Mutating a minibinder against a phosphopantetheine-binding protein

The target is a phosphopantetheine-binding protein from Dolichospermum circinale, possibly a single domain of it.

Target sequence: MNNRQEILEILGEAMEINSAELTEETVLESLGDAWDSVAILSVISIIDSHAQTSIPVNLIVESKTIKNLIDLVYKNDN

Starting binder sequence: PSIDEMKTMLMLYIIRRFADSASSEEEYNMIMEVKSVVLSYPPSERTAEFLKLKEKFKDNYLVGVLIGILIFIN

Co-folded model of the target and the binder:
């Protein structure tokens, strides 16, 4: 099972952002063009690969922060 | 399968994921219009048709994201 920091680093790689410059509080909109349809497709794939369940895409699309995305990976993870 | 066939399968998979997340019958129907472009047009014509739908559905954020993804895949 991946930890949250590992997921954060994978997300940074997908968006071509240095993970040292990302935190869970990072607002996705503040990333500008890095948070586009291509990034969203990549993030859907990442979440599909790491989550225990299939995550509704509206939750991914409606995410505001990196924390929101990481939380989705662990949705229904108790 | 050919590259075009693999892209079509990925598009249909993504469309299904978005349709499952539709919040209303109207939103579902918008997604089905998008699906009809994949099913009715060859790859060379799809981007133009997707751009028409992106403008038509510009007020729906979820559908706009879907169309942007499909243009990228195509």

Nothing here is measured; every structure and every effect on binding is a prediction.

Step 1 mutates the binder from S to G at position 21 and V to L at position 65. S21, in a loop, hydrogen-bonds to target V57 and N58, while V65, in helix 4, rests against target I40 and V61. Our calculations indicate that the pair strongly disfavors complex formation. No reliable binding arrangement emerges. Glycine may loosen the loop, or leucine may crowd the interface. The starting design remains the incumbent, the best so far.

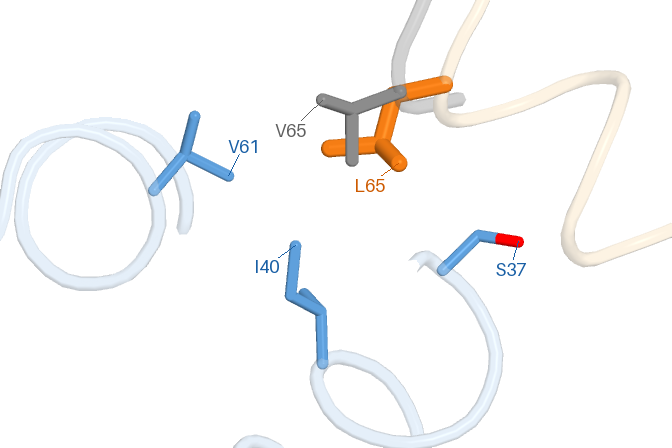
V to L at binder position 65 near target S37, I40 and V61, with the old side chain gray, the new one orange and target residues blue. The close-ups each come from a single predicted structure, whose polar contacts are dashed; the discussion ignores those that don't recur across predictions.

Step 2 changes M to E at position 32, in helix 2, where methionine has no lasting contact with the target. Put simply, the binder is predicted to stick about as before. Glutamate makes no steady contact either, which probably explains the indifference. The incumbent stays.

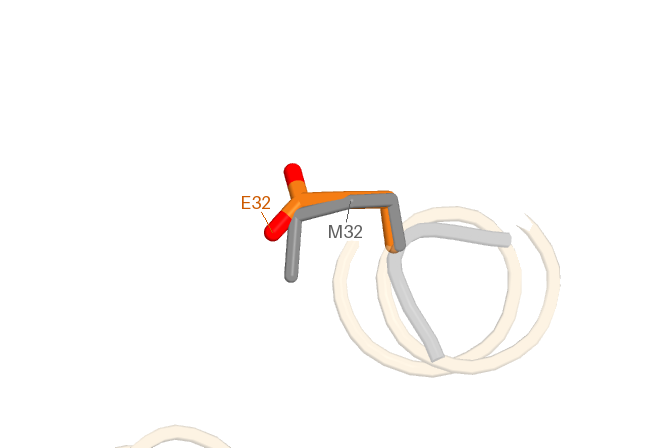
M to E at binder position 32, with no target residue close enough to draw.

Step 3 changes Y to R at position 13 and R to L at position 17, both in helix 1. Y13 hydrogen-bonds to target D48. R17 forms a salt bridge with D48, hydrogen-bonds to the backbone of target I55 and touches V57. The variant's predicted affinity falls sharply, and its placement becomes uncertain. Leucine cannot make the polar bonds of R17, and an arginine one turn away apparently does not compensate. Neither mutation is kept.

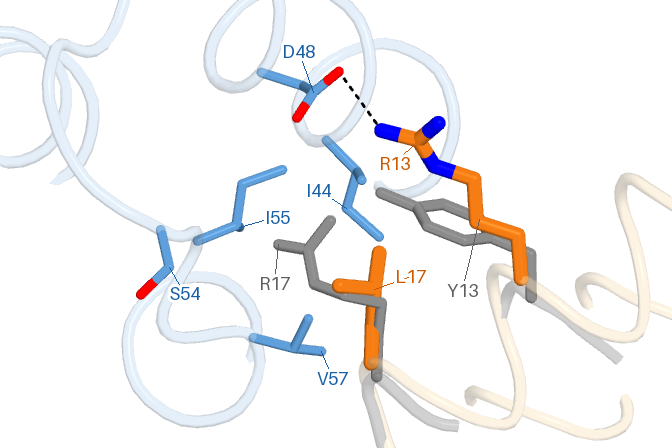
Y to R at binder position 13 and R to L at position 17, with target I44, D48, S54, I55 and V57.

Step 4 changes I to L at position 73, in helix 4, where isoleucine touches target L41. The calculations find this roughly neutral toward complex formation. Leucine touches L41 too, so either hydrophobic shape seems to serve. The incumbent keeps I73.

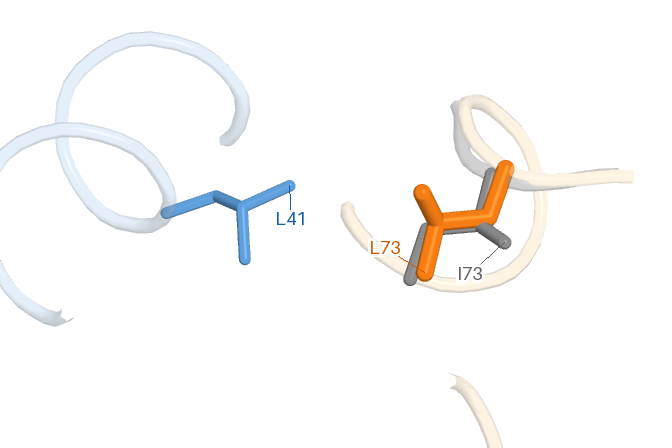
I to L at binder position 73, beside target L41.

Step 5 changes I to L at position 69, in helix 4, where isoleucine lies against target S37 and L41. The binder is predicted to stick much less tightly. Leucine keeps those partners and adds target I40, but binder L62 loses target V61 and binder V65 loses I40. Moving the branch point of the side chain probably disturbs how the helix seats. I69 stays.

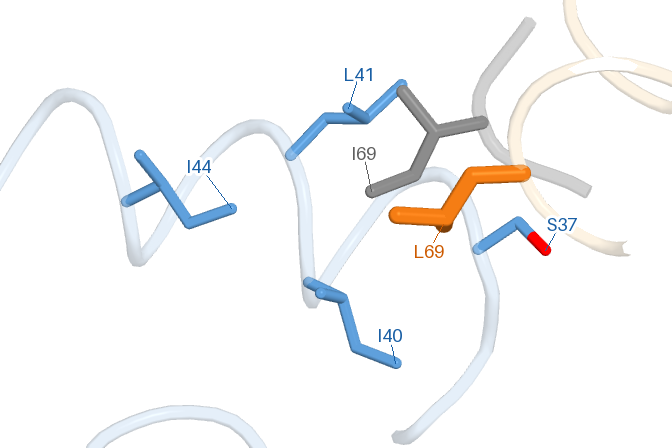
I to L at binder position 69, with target S37, I40, L41 and I44.

Step 6 changes I to F at position 14, in helix 1, where isoleucine contacts target L41. Predicted affinity increases. Phenylalanine holds L41 and also reaches target I44, so the larger ring likely covers more of this hydrophobic surface. The variant becomes the incumbent.

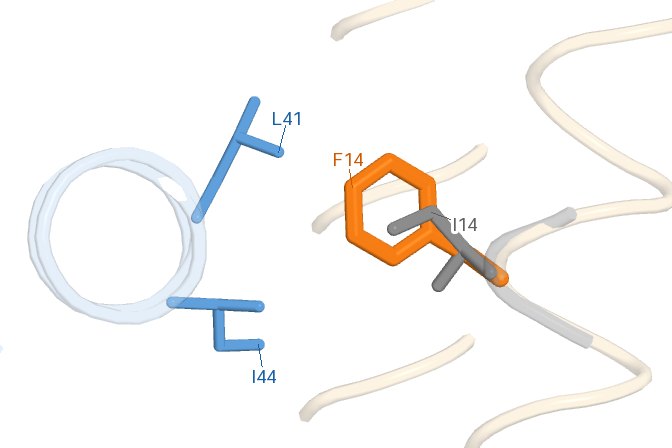
I to F at binder position 14, with target L41 and I44.

Step 7 changes L to M at position 62 and G to V at position 64, both in helix 4. L62 sits against target N58 and V61, and G64 only grazes target S37. Our calculations indicate that the pair favors complex formation. M62 adds target V57 and V64 still just brushes S37, while binder S21 loses its hydrogen bond to the N58 backbone. Flexible methionine may fit better, and replacing glycine may steady the helix, but the contributions cannot be separated. Both carry forward.

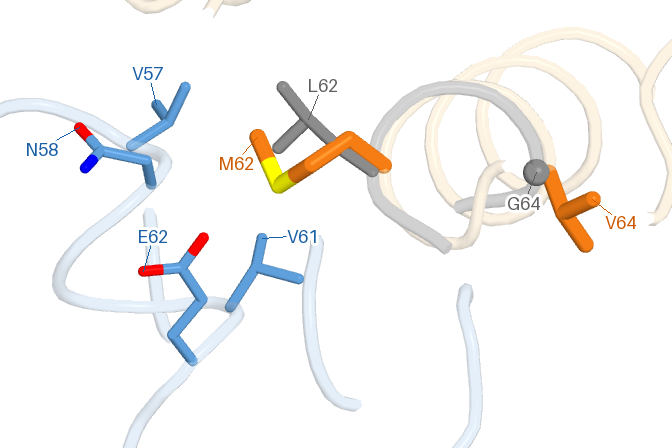
L to M at binder position 62 and G to V at position 64, with target V57, N58, V61 and E62.

Step 8 changes M to L at position 62 and I to W at position 69. M62 contacts target V57, N58 and V61, and I69 contacts target S37 and L41. The modelled binder holds on far less tightly and finds no dependable placement. Earlier designs accommodate L62, so the likelier cause is tryptophan's bulk at a site that already resists leucine. The incumbent stands.

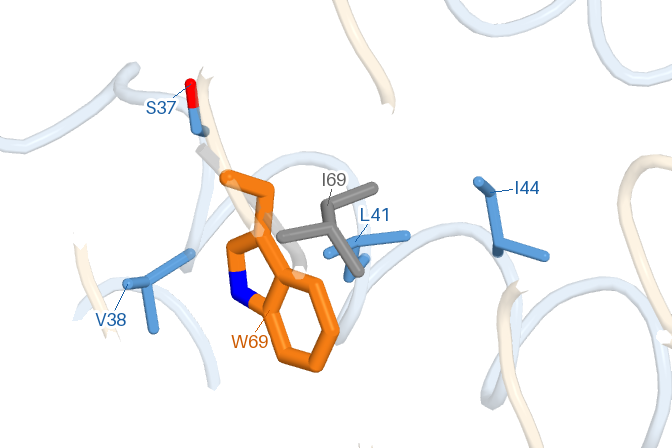
I to W at binder position 69, with target S37, V38, L41 and I44.

Step 9 changes F to Y at position 18, in helix 1, where the ring lies on target I44, V57 and V61. The variant's computed affinity decreases. The binder docks differently, with Y18 hydrogen-bonding to target E13. The original hydrophobic patch probably offers the hydroxyl no partner, making it costly to bury. F18 stays.

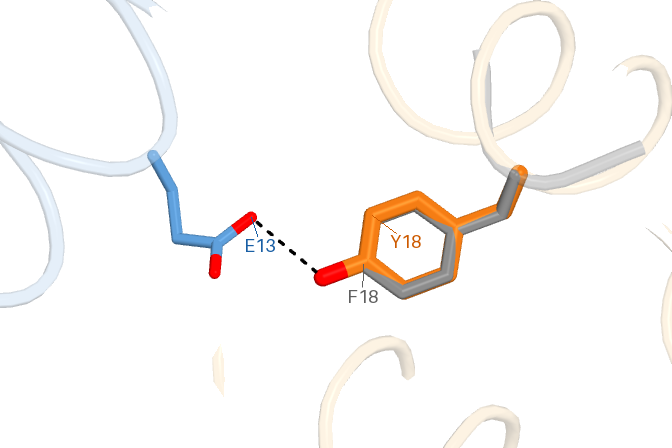
F to Y at binder position 18, with target E13 and the old binder laid onto the new pose.

Step 10 changes F to W at position 18, again replacing the ring that meets target I44, V57 and V61. By calculation, this is about neutral toward complex formation. Tryptophan keeps the same partners, and binder M62 gains target E62. The site evidently has room for a larger ring, suggesting that tyrosine's difficulty is its hydroxyl. The incumbent is unchanged.

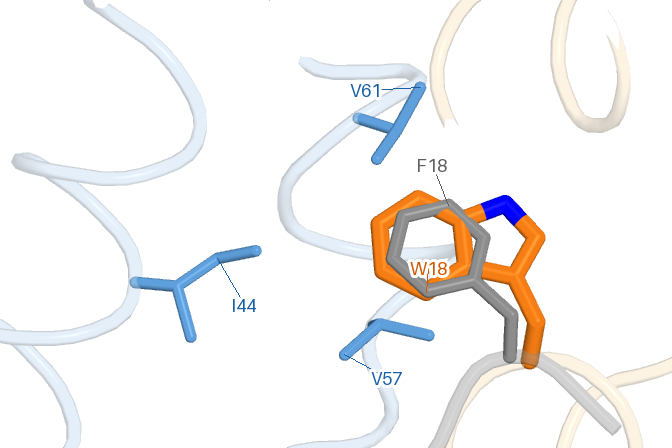
F to W at binder position 18, with target I44, V57 and V61.

Step 11 changes M to E at position 6 and S to P at position 21. M6, in helix 1, has no steady target contact. S21 touches target N58 and hydrogen-bonds to it and to the V57 backbone. Put simply, the pair is predicted to make the binder stick more tightly. E6 stays off the interface, and P21 rests on N58 without the hydrogen bonds, so contacts do not explain the gain. Proline may stiffen the loop, or glutamate may suit an exposed site. Both join the incumbent.

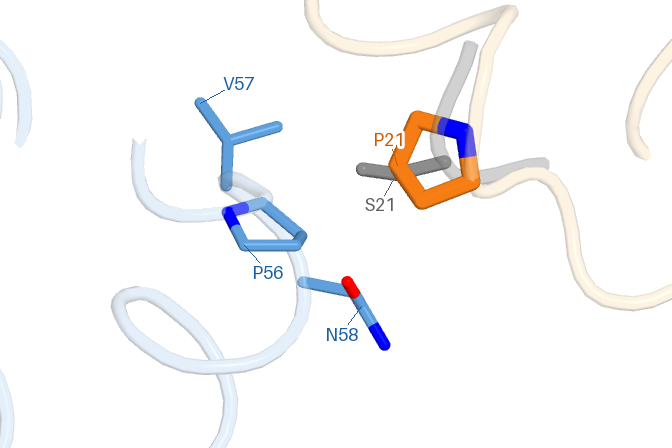
S to P at binder position 21, with target P56, V57 and N58.

Step 12 changes F to L at position 14 and Y to E at position 61. F14 covers target L41 and I44, and Y61, in binder helix 4, touches target V61. Predicted affinity is roughly maintained. L14 reaches only L41, E61 still touches V61, and binder I73 regains a contact with L41 that had lapsed. Given step 6, a cost might be expected, and the regained contact or the glutamate may offset it. Neither mutation is kept.

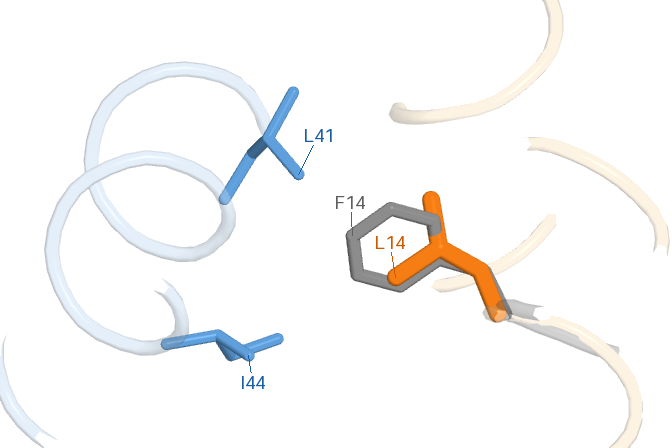
F to L at binder position 14, with target L41 and I44.

Step 13 changes V to N at position 65. In the incumbent, V65 touches target I40 and V61, and its backbone hydrogen-bonds to target S37. Our calculations show little effect on complex formation. Asparagine keeps I40, loses V61 and hydrogen-bonds to S37, so a polar bond may make up for lost hydrophobic contact. V65 stays.

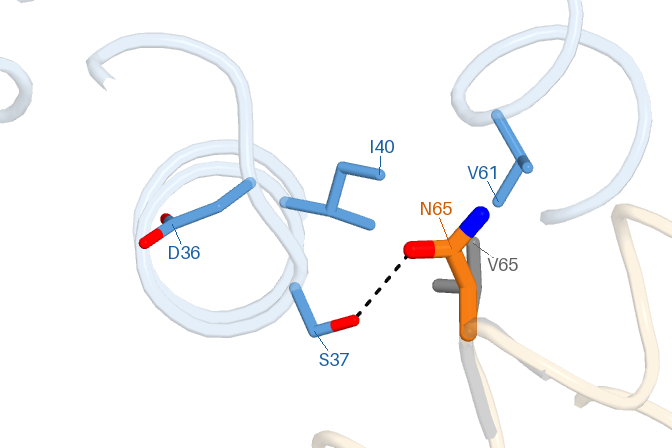
V to N at binder position 65, with target D36, S37, I40 and V61.

Step 14 changes F to Y at position 18 and V to I at position 65. F18 lies on target I44, V57 and V61, while V65 meets target S37, I40 and V61. The binder is expected to stick far less tightly, and no trustworthy complex emerges. Tyrosine is already unfavorable alone, and isoleucine may add crowding, though it is never tested separately. The incumbent stands.

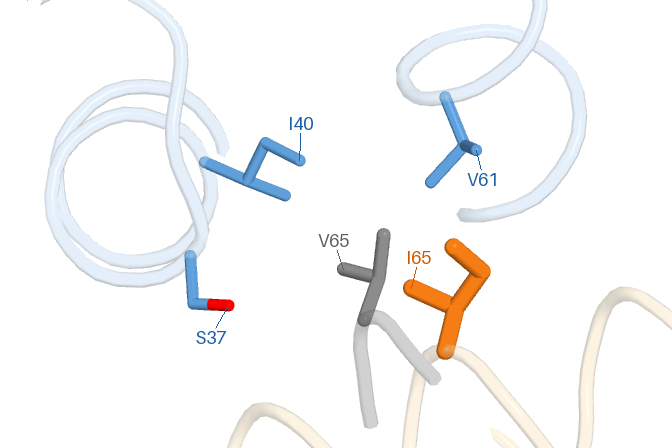
V to I at binder position 65, with target S37, I40 and V61.

Step 15 changes N to D at position 60 and F to Y at position 72. N60, in a loop, makes no steady target contact, and F72, in helix 4, lies against target V38 and L41. The variant's modelled affinity holds about level. D60 remains uninvolved and Y72 keeps both partners, so a hydroxyl here can presumably stay in water. Neither mutation carries forward.

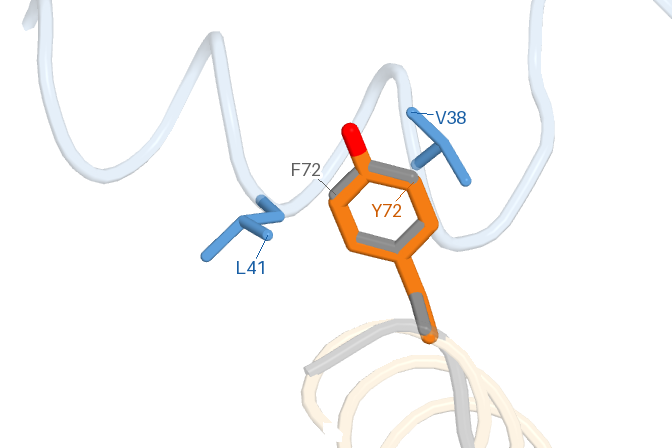
F to Y at binder position 72, with target V38 and L41.

Step 16 changes F to W at position 18 and F to Q at position 72. F18 contacts target I44, V57 and V61, and F72 contacts target V38 and L41. The calculations indicate that the pair disfavors complex formation. W18 keeps its partners, but Q72 loses L41. Since W18 alone is neutral in an earlier incumbent, losing the ring at 72 is the likelier cause. Both phenylalanines stay.

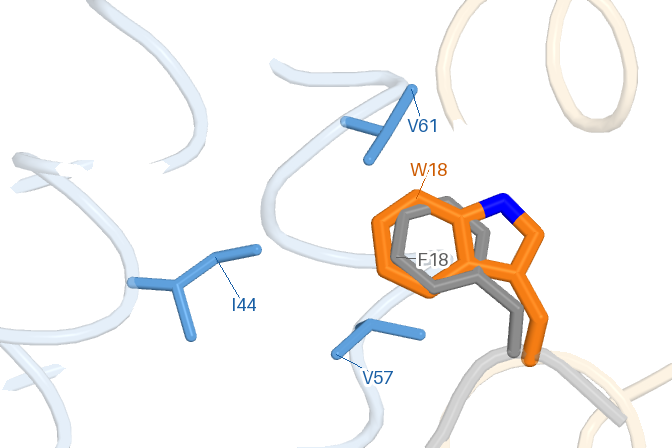
F to W at binder position 18, with target I44, V57 and V61.

Step 17 changes Y to N at position 13 and P to E at position 21. Y13 hydrogen-bonds to target D48, and P21 touches target N58. The binder is predicted to stick much as before. N13 has no steady contact, while E21 lies against target P56 and V57 and hydrogen-bonds to the backbone of V57 and N58. Binder F18 loses target V61, and binder V65 loses its bond to target S37. Gains and losses plausibly cancel, and the incumbent stays.

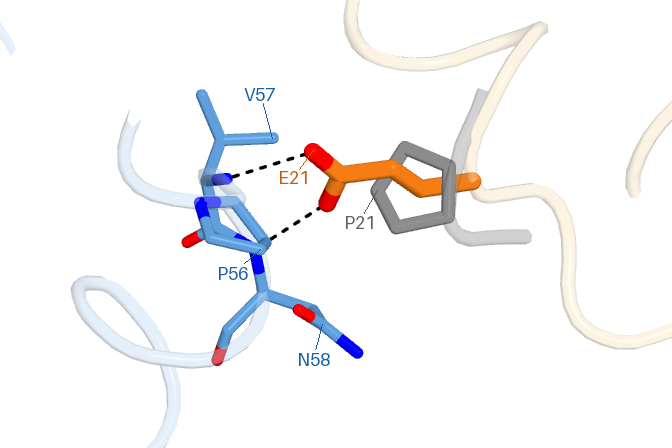
P to E at binder position 21, with target P56, V57 and N58.

Step 18 changes R to Q at position 17 and P to L at position 21. R17 bridges to target D48, bonds to the I55 backbone and touches V57, while P21 rests on target N58. Predicted affinity drops steeply, leaving no credible docking arrangement. Glutamine is shorter than arginine and uncharged, so the lost salt bridge is a likely cause, though leucine may also unsettle the loop. Neither mutation is kept.

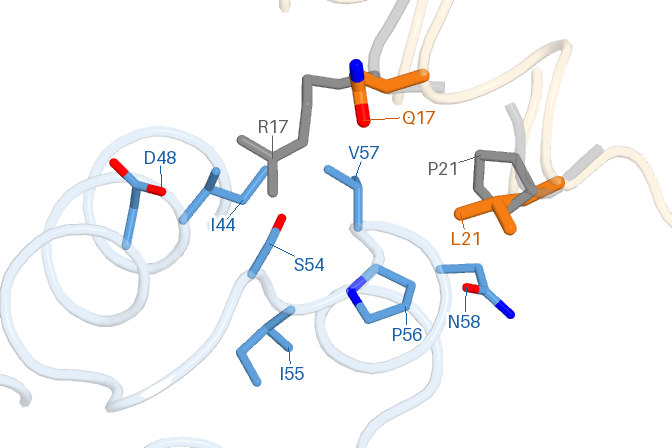
R to Q at binder position 17 and P to L at position 21, with target I44, D48, S54, I55, P56, V57 and N58.

The best design is the incumbent from step 11, carrying E6, F14, P21, M62 and V64. Its interface is modelled with confidence, and it is predicted to bind far better than the start.

Final binder sequence: PSIDEEKTMLMLYFIRRFADPASSEEEYNMIMEVKSVVLSYPPSERTAEFLKLKEKFKDNYMVVVLIGILIFIN

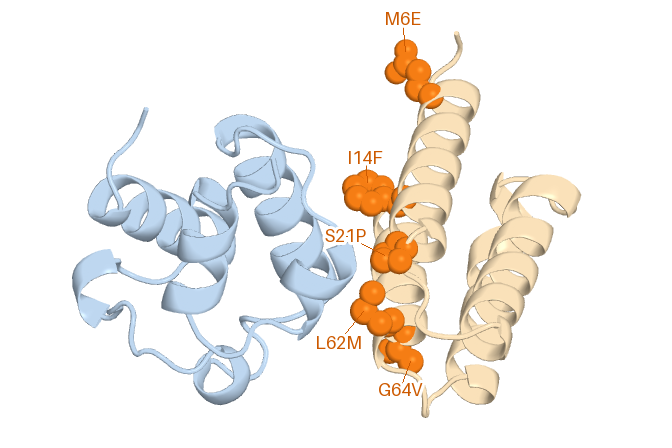
The whole final complex, with the target pale blue, the binder pale orange and side chains that differ from the start as orange spheres.

The predictions favor covering the target's hydrophobic surface of V38, I40, L41, I44, V57 and V61 with binder helices 1 and 4. Phenylalanine at binder position 14 does better than isoleucine, although leucine passes alongside E61. Position 18 wants phenylalanine or tryptophan, and position 72 an aromatic ring, with or without a hydroxyl. Position 69 appears particular about shape and favors isoleucine. Position 65 accepts compact valine or asparagine, and methionine at 62 helps when paired with valine at 64.

At the polar edge, the predictions favor keeping binder R17 against target D48 and the I55 backbone. Both variants lacking it fare very poorly, though each has a second mutation. Binder Y13 seems more replaceable, and the loop beside target N58 accommodates serine, proline or glutamate at position 21.

The clearest things to avoid in the binder are tyrosine at 18 and leucine at 69. Tryptophan at 69, glutamine at 72, leucine or isoleucine at 65, and glycine or leucine at 21 are also suspect, on evidence from paired mutations only.